# Minibinder variants against a PknH-like extracellular domain

The target was the PknH-like extracellular domain-containing protein from Mycobacteriaceae.

Target sequence: MTVAALTSGCDAVSSKSYGVSDPLTPEQSKTQVVDAAREIVQTLKLDTSAVVFRRSSCNDQHEAPFRGVVRIKYPLASSFEASGSEVEQMVQQLKSNGWGENTDFKTHASSLAKNQVVAVFNPQAKGTVNRSIELYGECRDVTTTKDSAGTTEHVDLG

Starting binder: MEEELKAKRDKLAEEIHKVADDKKLSDKEKAKKLKKLFKEYLEVLKEMIAAGIKMDFDPEEAIEVILIFIFYQPEGDEEVYYNPYQYDQLLYNQ

Co-folded model of the target and the binder:
């Protein structure tokens, strides 16, 4: 490592692995979850009211690595019971399209995983104007920081 | 009034953070404490929005996540399941 004498502003300053052997850029982390969201919306033919993206730290120190997170918002069902039945149908349809069991993201909600992206089907909640599916990407973004993560942004799935 | 609302929000955020990170609390204990704190936080966020106070996060998204958390806690004495990474925007990236 002691080769810094060869150049000013040398390579040792530009990378920090945070225990990640194959990092994603911030843009790749976003694309990972946006592509998964597009697949879900297309497969389920969801009538989405909004799709939003944020970056989230994978640890309780609010440091790298970060992951992409998408929330797909879609309309309320006619009742809580109808929503439960609809989610069961959505889960079966996604399983038929390559989504499998989520083993690593602890949740009570119905959840699935595909290509290292976890989909969580939030229940229909009192007082909300929509339901949502949240997509959590891999913890491989080592460039985003607490200060550069930004806030939630709208996404056009095209 | 803006300074008082910001101070109240910041105090609640600190209390929420302490509960979320308390390794001595069970998930059930955390859910009970957080439900009460998030209800108070929700009301402060609503007051700040109504007053036109600018925040460095999207307060409408925070409110939506709070409502999902509150509802997700079953009514009565049923066990609840708390995963801080599902709610990390409220706990850590505010």
């Amino acid at each position: 490592m002691t080769v810094a004498a060869l150049t000013s502003g040398c390579d040792a300053v530009s990378s920090k692995s945070y225990g990640v052997s194959d990092p994603l850029t911030p843009e790749q982390s976003k694309t990972q979850v946006v592509d998964a969201a597009r697949e879900i919306v297309q497969t389920l033919k969801l009538d989405t009211s909004a799709v939003v993206f944020r970056r989230s730290s994978c640890n309780d120190q609010h440091e790298a690595p970060f992951r992409g997170v998408v929330r797909i918002k879609y309309p309320l069902a006619s009742s809580f019971e109808a929503s439960g039945s609809e989610v069961e149908q959505m889960v079966q349809q996604l399983k038929s399209n390559g989504w499998g069991e989520n083993t690593d993201f602890k949740t009570h909600a119905s959840s699935l995983a595909k290509n290292q992206v976890v989909a969580v089907f939030n229940p229909q909640a009192k007082g909300t104007v929509n339901r949502s599916i949240e997509l959590y990407g891999e913890c491989r973004d080592v460039t985003t920081t607490k200060d550069s993560a930004g806030t939630t942004e709208h996404v056009d799935l095209g | 009034m803006e300074e008082e609302l910001k101070a109240k929000r910041d105090k609640l955020a600190e209390e929420i953070h302490k509960v979320a990170d308390d390794k001595k609390l069970s998930d059930k204990e955390k859910a009970k404490k957080l439900k009460k704190l998030f209800k108070e936080y929700l009301e402060v966020l609503k007051e700040m929005i109504a007053a036109g106070i600018k925040m460095d996060f999207d307060p409408e998204e925070a409110i939506e996540v709070i409502l999902i958390f509150i509802f997700y806690q079953p009514e009565g004495d049923e066990e609840v399941y708390y995963n801080p990474y599902q709610y990390d925007q409220l706990l850590y990236n505010q």

All structures here were modeled, and the effects on binding are estimates that have not been tested experimentally.

## Helix 3 and the loop that follows it

The first design combined E61W and Y81N. Glu61, on binder helix 3, had formed salt bridges with target Arg71 and Lys73. Tyr81, in the binder's C-terminal loop, had rested against target Lys106 and His108, with a backbone hydrogen bond to the histidine. Variant E61W/Y81N was predicted to behave as a severely compromised binder, so the starting design remained the parent sequence, the base for further edits. The variant could not be placed reliably on the target. Losing an acid opposite basic residues and losing an aromatic ring beside a histidine were both plausible causes.

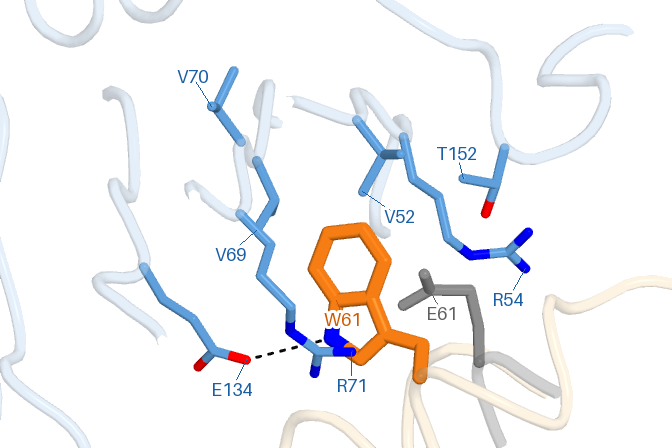
The E61W site with target residues including Arg54, Arg71 and Glu134, showing the old side chain in gray, the new one in orange and the target's residues in blue. In every panel, a dashed line is a polar contact in that particular model; the description keeps to bonds found in a majority of the models.

Next came E64W with Q86A. Binder Glu64, one helical turn along, had also paired with target Arg71 and Lys73, while Gln86 in the binder's loop had touched target Phe105 and hydrogen-bonded to Thr107. Honestly, the modeled mutant looked like a big step backward, and it was dropped. No dependable binding mode emerged. Tryptophan could not supply the lost charge, nor alanine the side-chain hydrogen bond, so either edit may have been responsible.

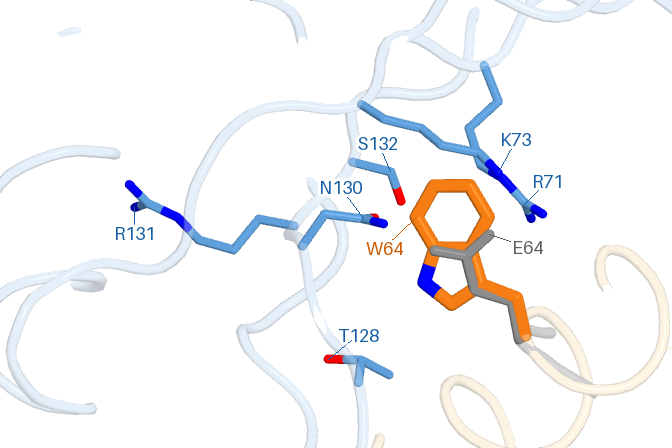
E64W overlaid on the parent's pose, with target Arg71, Lys73, Thr128 and Ser132 among the residues drawn.

F71I was paired with E75Q. Phe71 on binder helix 3 had lain against Pro123, Ala125 and Lys126 in a target loop, whereas binder loop residue Glu75 had no consistent partner. The double mutation sharply compromised predicted affinity for the target, and the parent sequence stayed. The complex was too uncertain to read. A β-branched isoleucine may have fitted that spot poorly, though an indirect effect of removing the Glu75 charge could not be excluded.

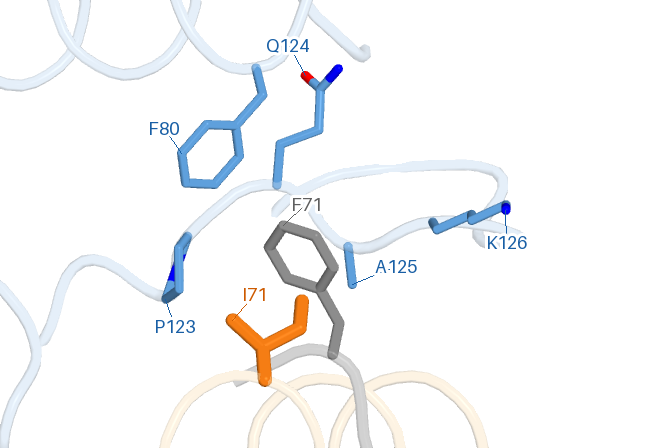
F71I beside target Phe80 and the stretch from Pro123 to Lys126.

## The C-terminal loop

Y92F removed only the hydroxyl from binder Tyr92, which had leaned on target His62. Our model estimated that Y92F diminished binding, so tyrosine was retained. Phe92 held no steady contact. Further back in the loop, binder Asn83 lost its hydrogen bond to the backbone of target Lys106, and binder Gln86 let go of target Phe105 and Thr107. The hydroxyl may have helped position the loop, although no hydrogen bond from it was seen that would explain this.

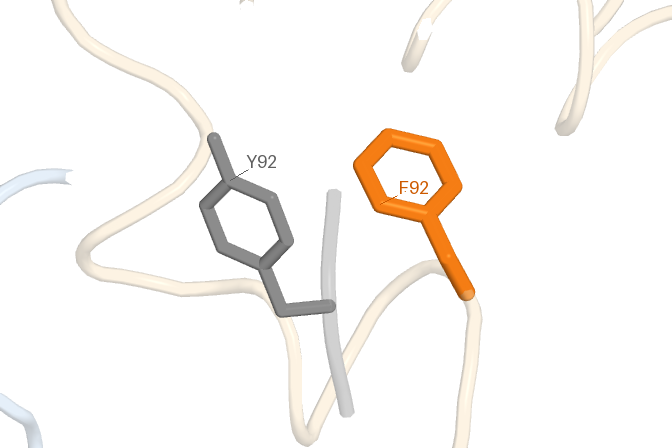
Y92F with the old binder overlaid on the new pose and no target residue near enough to draw.

V80K changed a binder loop valine that had only grazed target His108. Variant V80K behaved as a compromised binder in the prediction and was set aside. Its position on the target was unresolved. So marginal a contact hardly explained the loss, but a new positive charge may have been unwelcome near the target loop carrying Lys106 and His108.

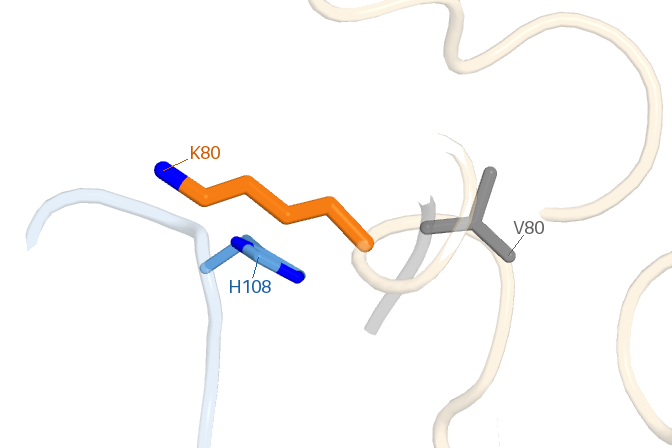
V80K overlaid on the parent's pose, next to target His108.

The following design carried Y81T and N83E. Binder Tyr81 had contacted target Lys106 and His108, and binder Asn83 had hydrogen-bonded to the Lys106 backbone. This mutant looked like a step backward in the model, and neither edit was kept. There was no trustworthy complex to inspect. Threonine offers much less surface than tyrosine, and glutamate cannot donate a hydrogen bond as an amide does, so both could have loosened the hold on this target loop.

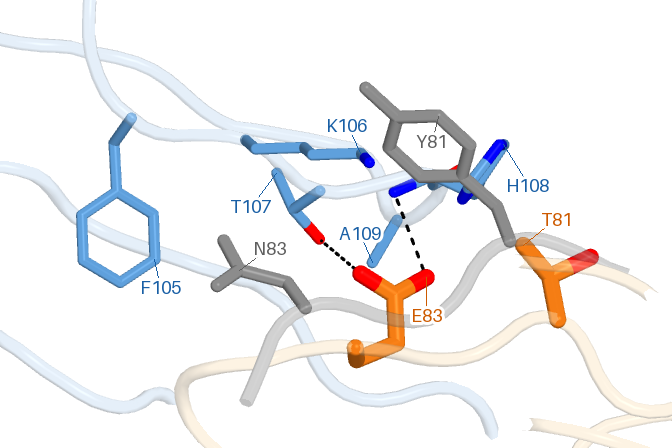
Y81T and N83E with the target segment from Phe105 to Ala109.

## The target strands around Arg54 and Arg71

Q89F replaced binder loop residue Gln89, which had both touched and hydrogen-bonded to target Arg54. The Q89F mutation boosted predicted affinity for the target and entered the parent sequence. Phe89 gave up the hydrogen bond but still lay against Arg54, a sensible pairing because aromatic rings interact well with arginine's flat, charged group. Binder Tyr85 gained hydrogen bonds with target Arg54 and the Cys58 backbone, and binder Gln86 switched its hydrogen bond from target Thr107 to Glu134. Although binder Tyr72 lost its packing against target Ala109, a better-seated loop may have contributed to the gain.

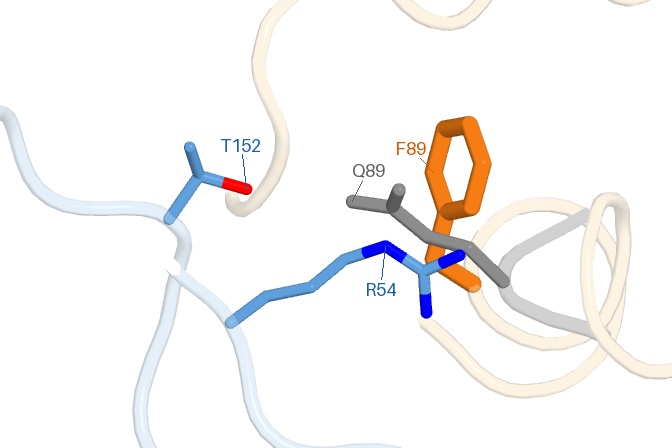
Q89F with target Arg54 and Thr152.

On that background came E61D and D88T. Binder Glu61 had been paired with target Arg71, while binder loop residue Asp88 had made a salt bridge to target Arg54 and a hydrogen bond to Ser56. Our model estimated that the pair diminished binding, and it was discarded. The shorter Asp61 still touched Arg71 but formed its salt bridge with target Lys73. Thr88 kept the bond to Ser56 without the charge pairing to Arg54. Nearby packing also changed, with binder Glu64 replacing Leu67 against target Thr128. The missing Arg54 salt bridge was a likely cost, but the edits were not tested separately.

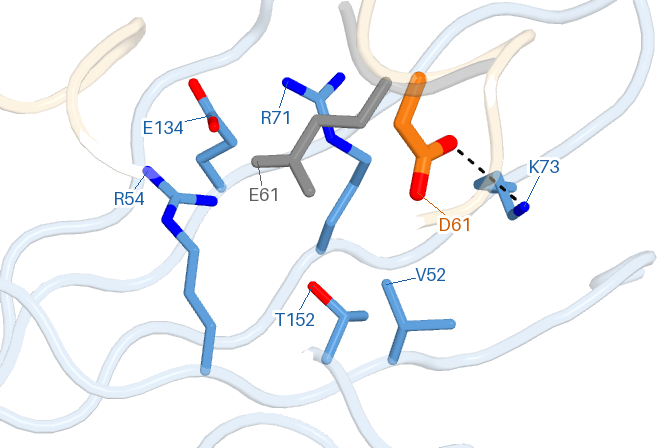
E61D among target residues including Arg54, Arg71 and Lys73.

E61Q and F89L altered the binder glutamate paired with target Arg71 and the phenylalanine lying against target Arg54. Variant E61Q/F89L was computed to be a much poorer binder, leaving the parent sequence unchanged. The model settled on no clear arrangement. Glutamine roughly preserved shape without charge, and leucine preserved hydrophobicity without a ring, which suggested that the charge, the ring or both mattered to these arginines.

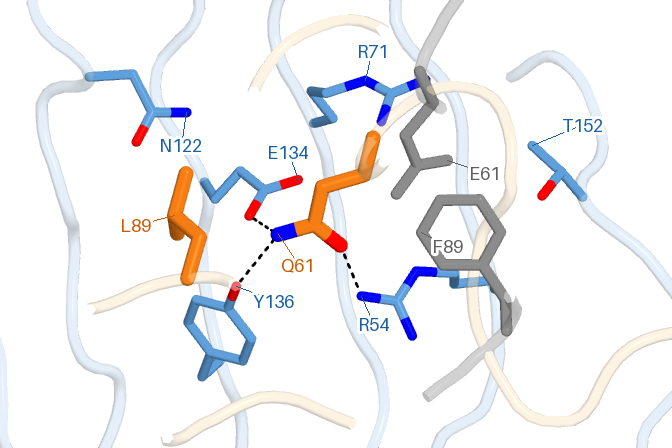
E61Q and F89L with target residues including Arg54, Arg71, Glu134 and Tyr136.

## The target loops around Lys126 and His108

Another design joined D27K with F71Q. Asp27 on binder helix 2 had paired with target Lys106 at the start, but had no stable contact in the current parent. Binder Phe71 had been touching target Phe80, Ala125 and Lys126. Honestly, the D27K/F71Q mutant looked like an improvement in the prediction, and both edits were carried forward.

Gln71 stayed against Ala125 and Lys126 and added a hydrogen bond to the Lys126 backbone, something neither phenylalanine nor the earlier isoleucine side chain could offer. Lys27 found no regular partner. Elsewhere, binder Glu64 gained contact with target Thr128, and a close approach of like charges between binder Asp21 and target Asp60 disappeared, while binder Tyr85 lost its backbone bond to target Arg54. The new hydrogen bond was an appealing explanation, though the charge reversal could also have helped.

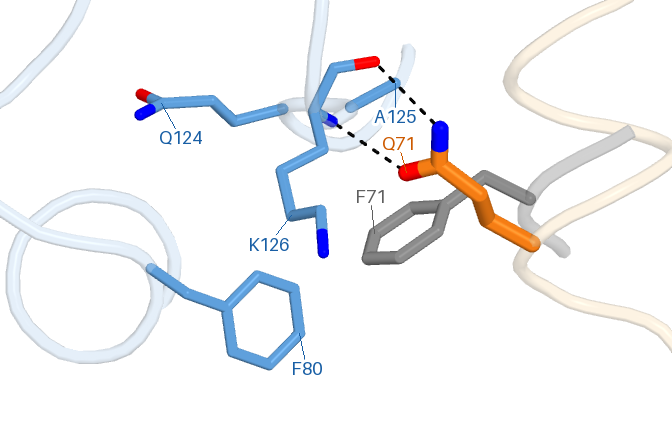
F71Q with target Phe80, Gln124, Ala125 and Lys126.

V80L and Y85Q both fell in the binder's loop. Val80 had no persistent contact in this parent, and Tyr85 had sat against target Cys58 and Phe105. The double mutation boosted computed affinity and became the parent sequence. Gln85 kept the Phe105 contact and reached target Arg67, lying against it and forming a hydrogen bond. Leu80 only brushed target His108, but its binder neighbor Glu79 now packed against that histidine. An amide oxygen is a good acceptor for arginine, and leucine may have adjusted the loop without the charge that lysine had brought. How the gain divided between them was unknown.

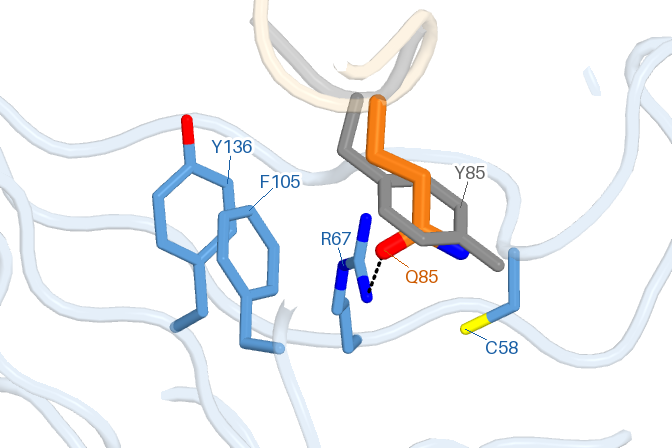
Y85Q with target Cys58, Arg67, Phe105 and Tyr136.

E79G removed the side chain of binder loop residue Glu79, which had touched and hydrogen-bonded to target His108. Our model estimated that E79G left binding essentially unchanged, and the parent sequence kept its glutamate. Gly79 made no lasting contact. The lost interaction was apparently worth little, perhaps because water could satisfy those polar groups about as well.

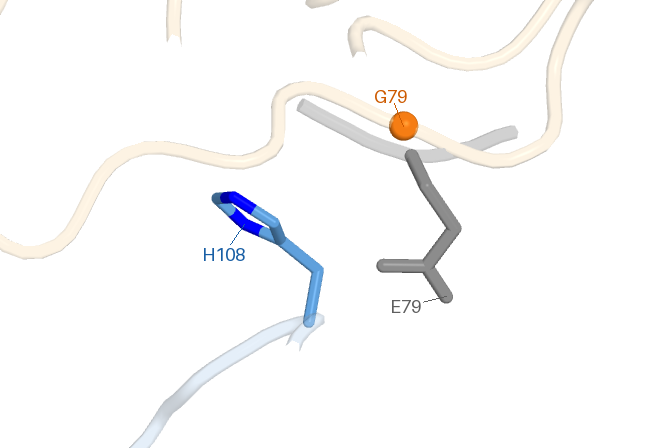
E79G beside target His108.

## The middle of helix 3 and the binder's tail

E64W was then combined with I68L, both on helix 3. Binder Glu64 had formed a salt bridge with target Arg71, touched Thr128 and hydrogen-bonded to Ser132. Binder Ile68 had nestled against target Asn122 and Pro123. Variant E64W/I68L behaved as a severely compromised binder in the model and was rejected. Trp64 lay against target Arg71, Thr128 and Asn130, but the salt bridge and hydrogen bond were gone. Leu68 kept the isoleucine's partners, and the binder's loop even gained contacts. Since both designs containing E64W fared very badly, losing the glutamate's polar interactions was the likelier cause, although that edit was never made alone.

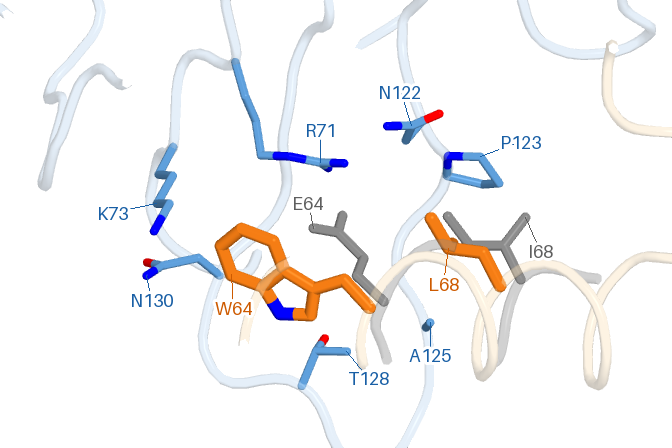
E64W and I68L with target residues including Arg71, Asn122, Pro123, Thr128 and Asn130.

I68L was also paired with Y92V, changing the binder residues that had met target Asn122 and Pro123 at one site and His62 at the other. Honestly, this mutant looked like a step backward for predicted binding, and the parent sequence stood. Leu68 retained its neighbors and added target Ala125. Val92 no longer held His62, and binder Glu79 lost its packing against target His108. Valine was probably too short to substitute for tyrosine, though a cost from the leucine remained possible.

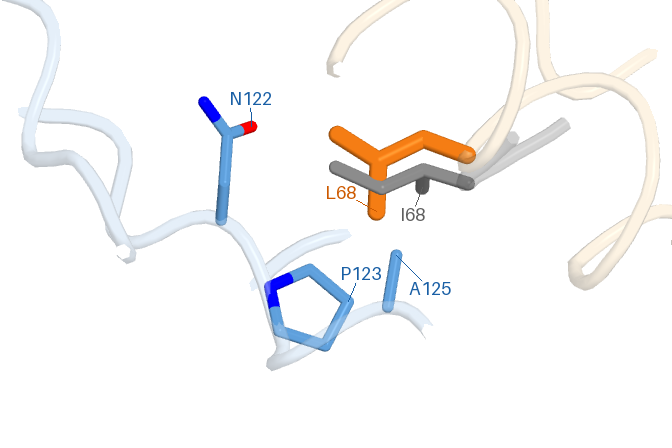
I68L with target Asn122, Pro123 and Ala125.

Q86M came together with Y92K. Binder Gln86 had rested on target Phe105 while hydrogen-bonding to Asn122 and Glu134, and binder Tyr92 had contacted target His62. The double mutation compromised expected affinity and was not adopted. The binder shifted on the target, leaving Met86 without a steady partner and Lys92 just skimming target Asp60 and Gln61. Binder Tyr82 and Pro84 picked up contacts, but binder Glu61 lost its salt bridge to target Arg71, and binder Asn83 released target Phe105 and Lys106. Removing the amide, the ring or both may have let the loop slip.

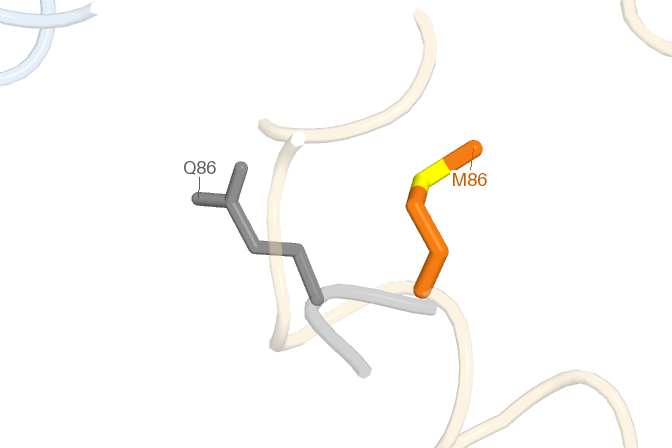
Q86M with the old binder overlaid on the new pose and no target residue within drawing range.

## What this target wants from a binder

The best design carried D27K, F71Q, V80L, Y85Q and Q89F. It was predicted to bind far better than the start, and its interface was modeled with confidence.

Final binder: MEEELKAKRDKLAEEIHKVADDKKLSKKEKAKKLKKLFKEYLEVLKEMIAAGIKMDFDPEEAIEVILIFIQYQPEGDEELYYNPQQYDFLLYNQ

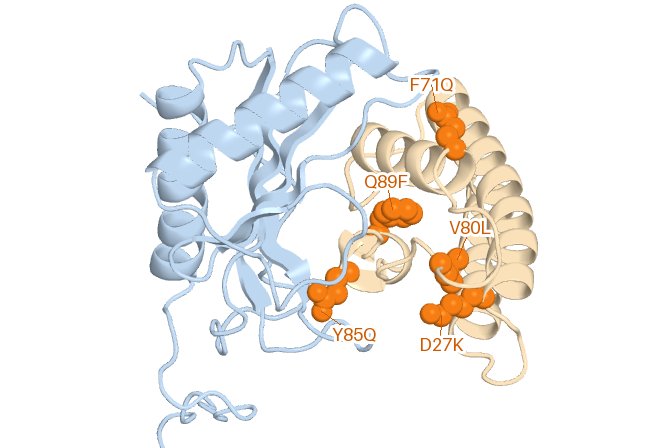
The whole final complex, with the target in pale blue, the binder in pale orange and side chains that differ from the start as orange spheres.

The predictions favored acids facing the target's basic strands. In the final complex, binder Glu61 paired with target Arg54 and Arg71, binder Glu64 with Arg71, binder Asp88 with Arg54, and binder Asp58 with target Lys73. Along the target loop from Asn122 to Gly127, binder Leu67, Ile68 and Tyr72 supplied hydrophobic surface, while binder Gln71 offered an amide to the backbone.

In the binder's C-terminal loop, the favored design had amides at 83, 85 and 86, gathered around target Phe105 and hydrogen-bonding to the groups near it. Tyrosine was preferred at 92, and Tyr81 remained against target His108. Phenylalanine at 89 was the only edit predicted to help on its own, although its contact with target Arg54 was not a steady feature of the final complex. The side chain of binder Glu79 appeared dispensable.

The predictions argued against lysine at binder position 80 and against even a conservative replacement of Tyr92. On the less certain evidence of paired edits, they also disfavored removing the acids at 61, 64 and 88, shrinking Tyr81, putting isoleucine at 71, or giving up the amides at 83 and 86. Above all, they favored keeping charged partners for the target's arginines over covering the same surface with a bulky tryptophan.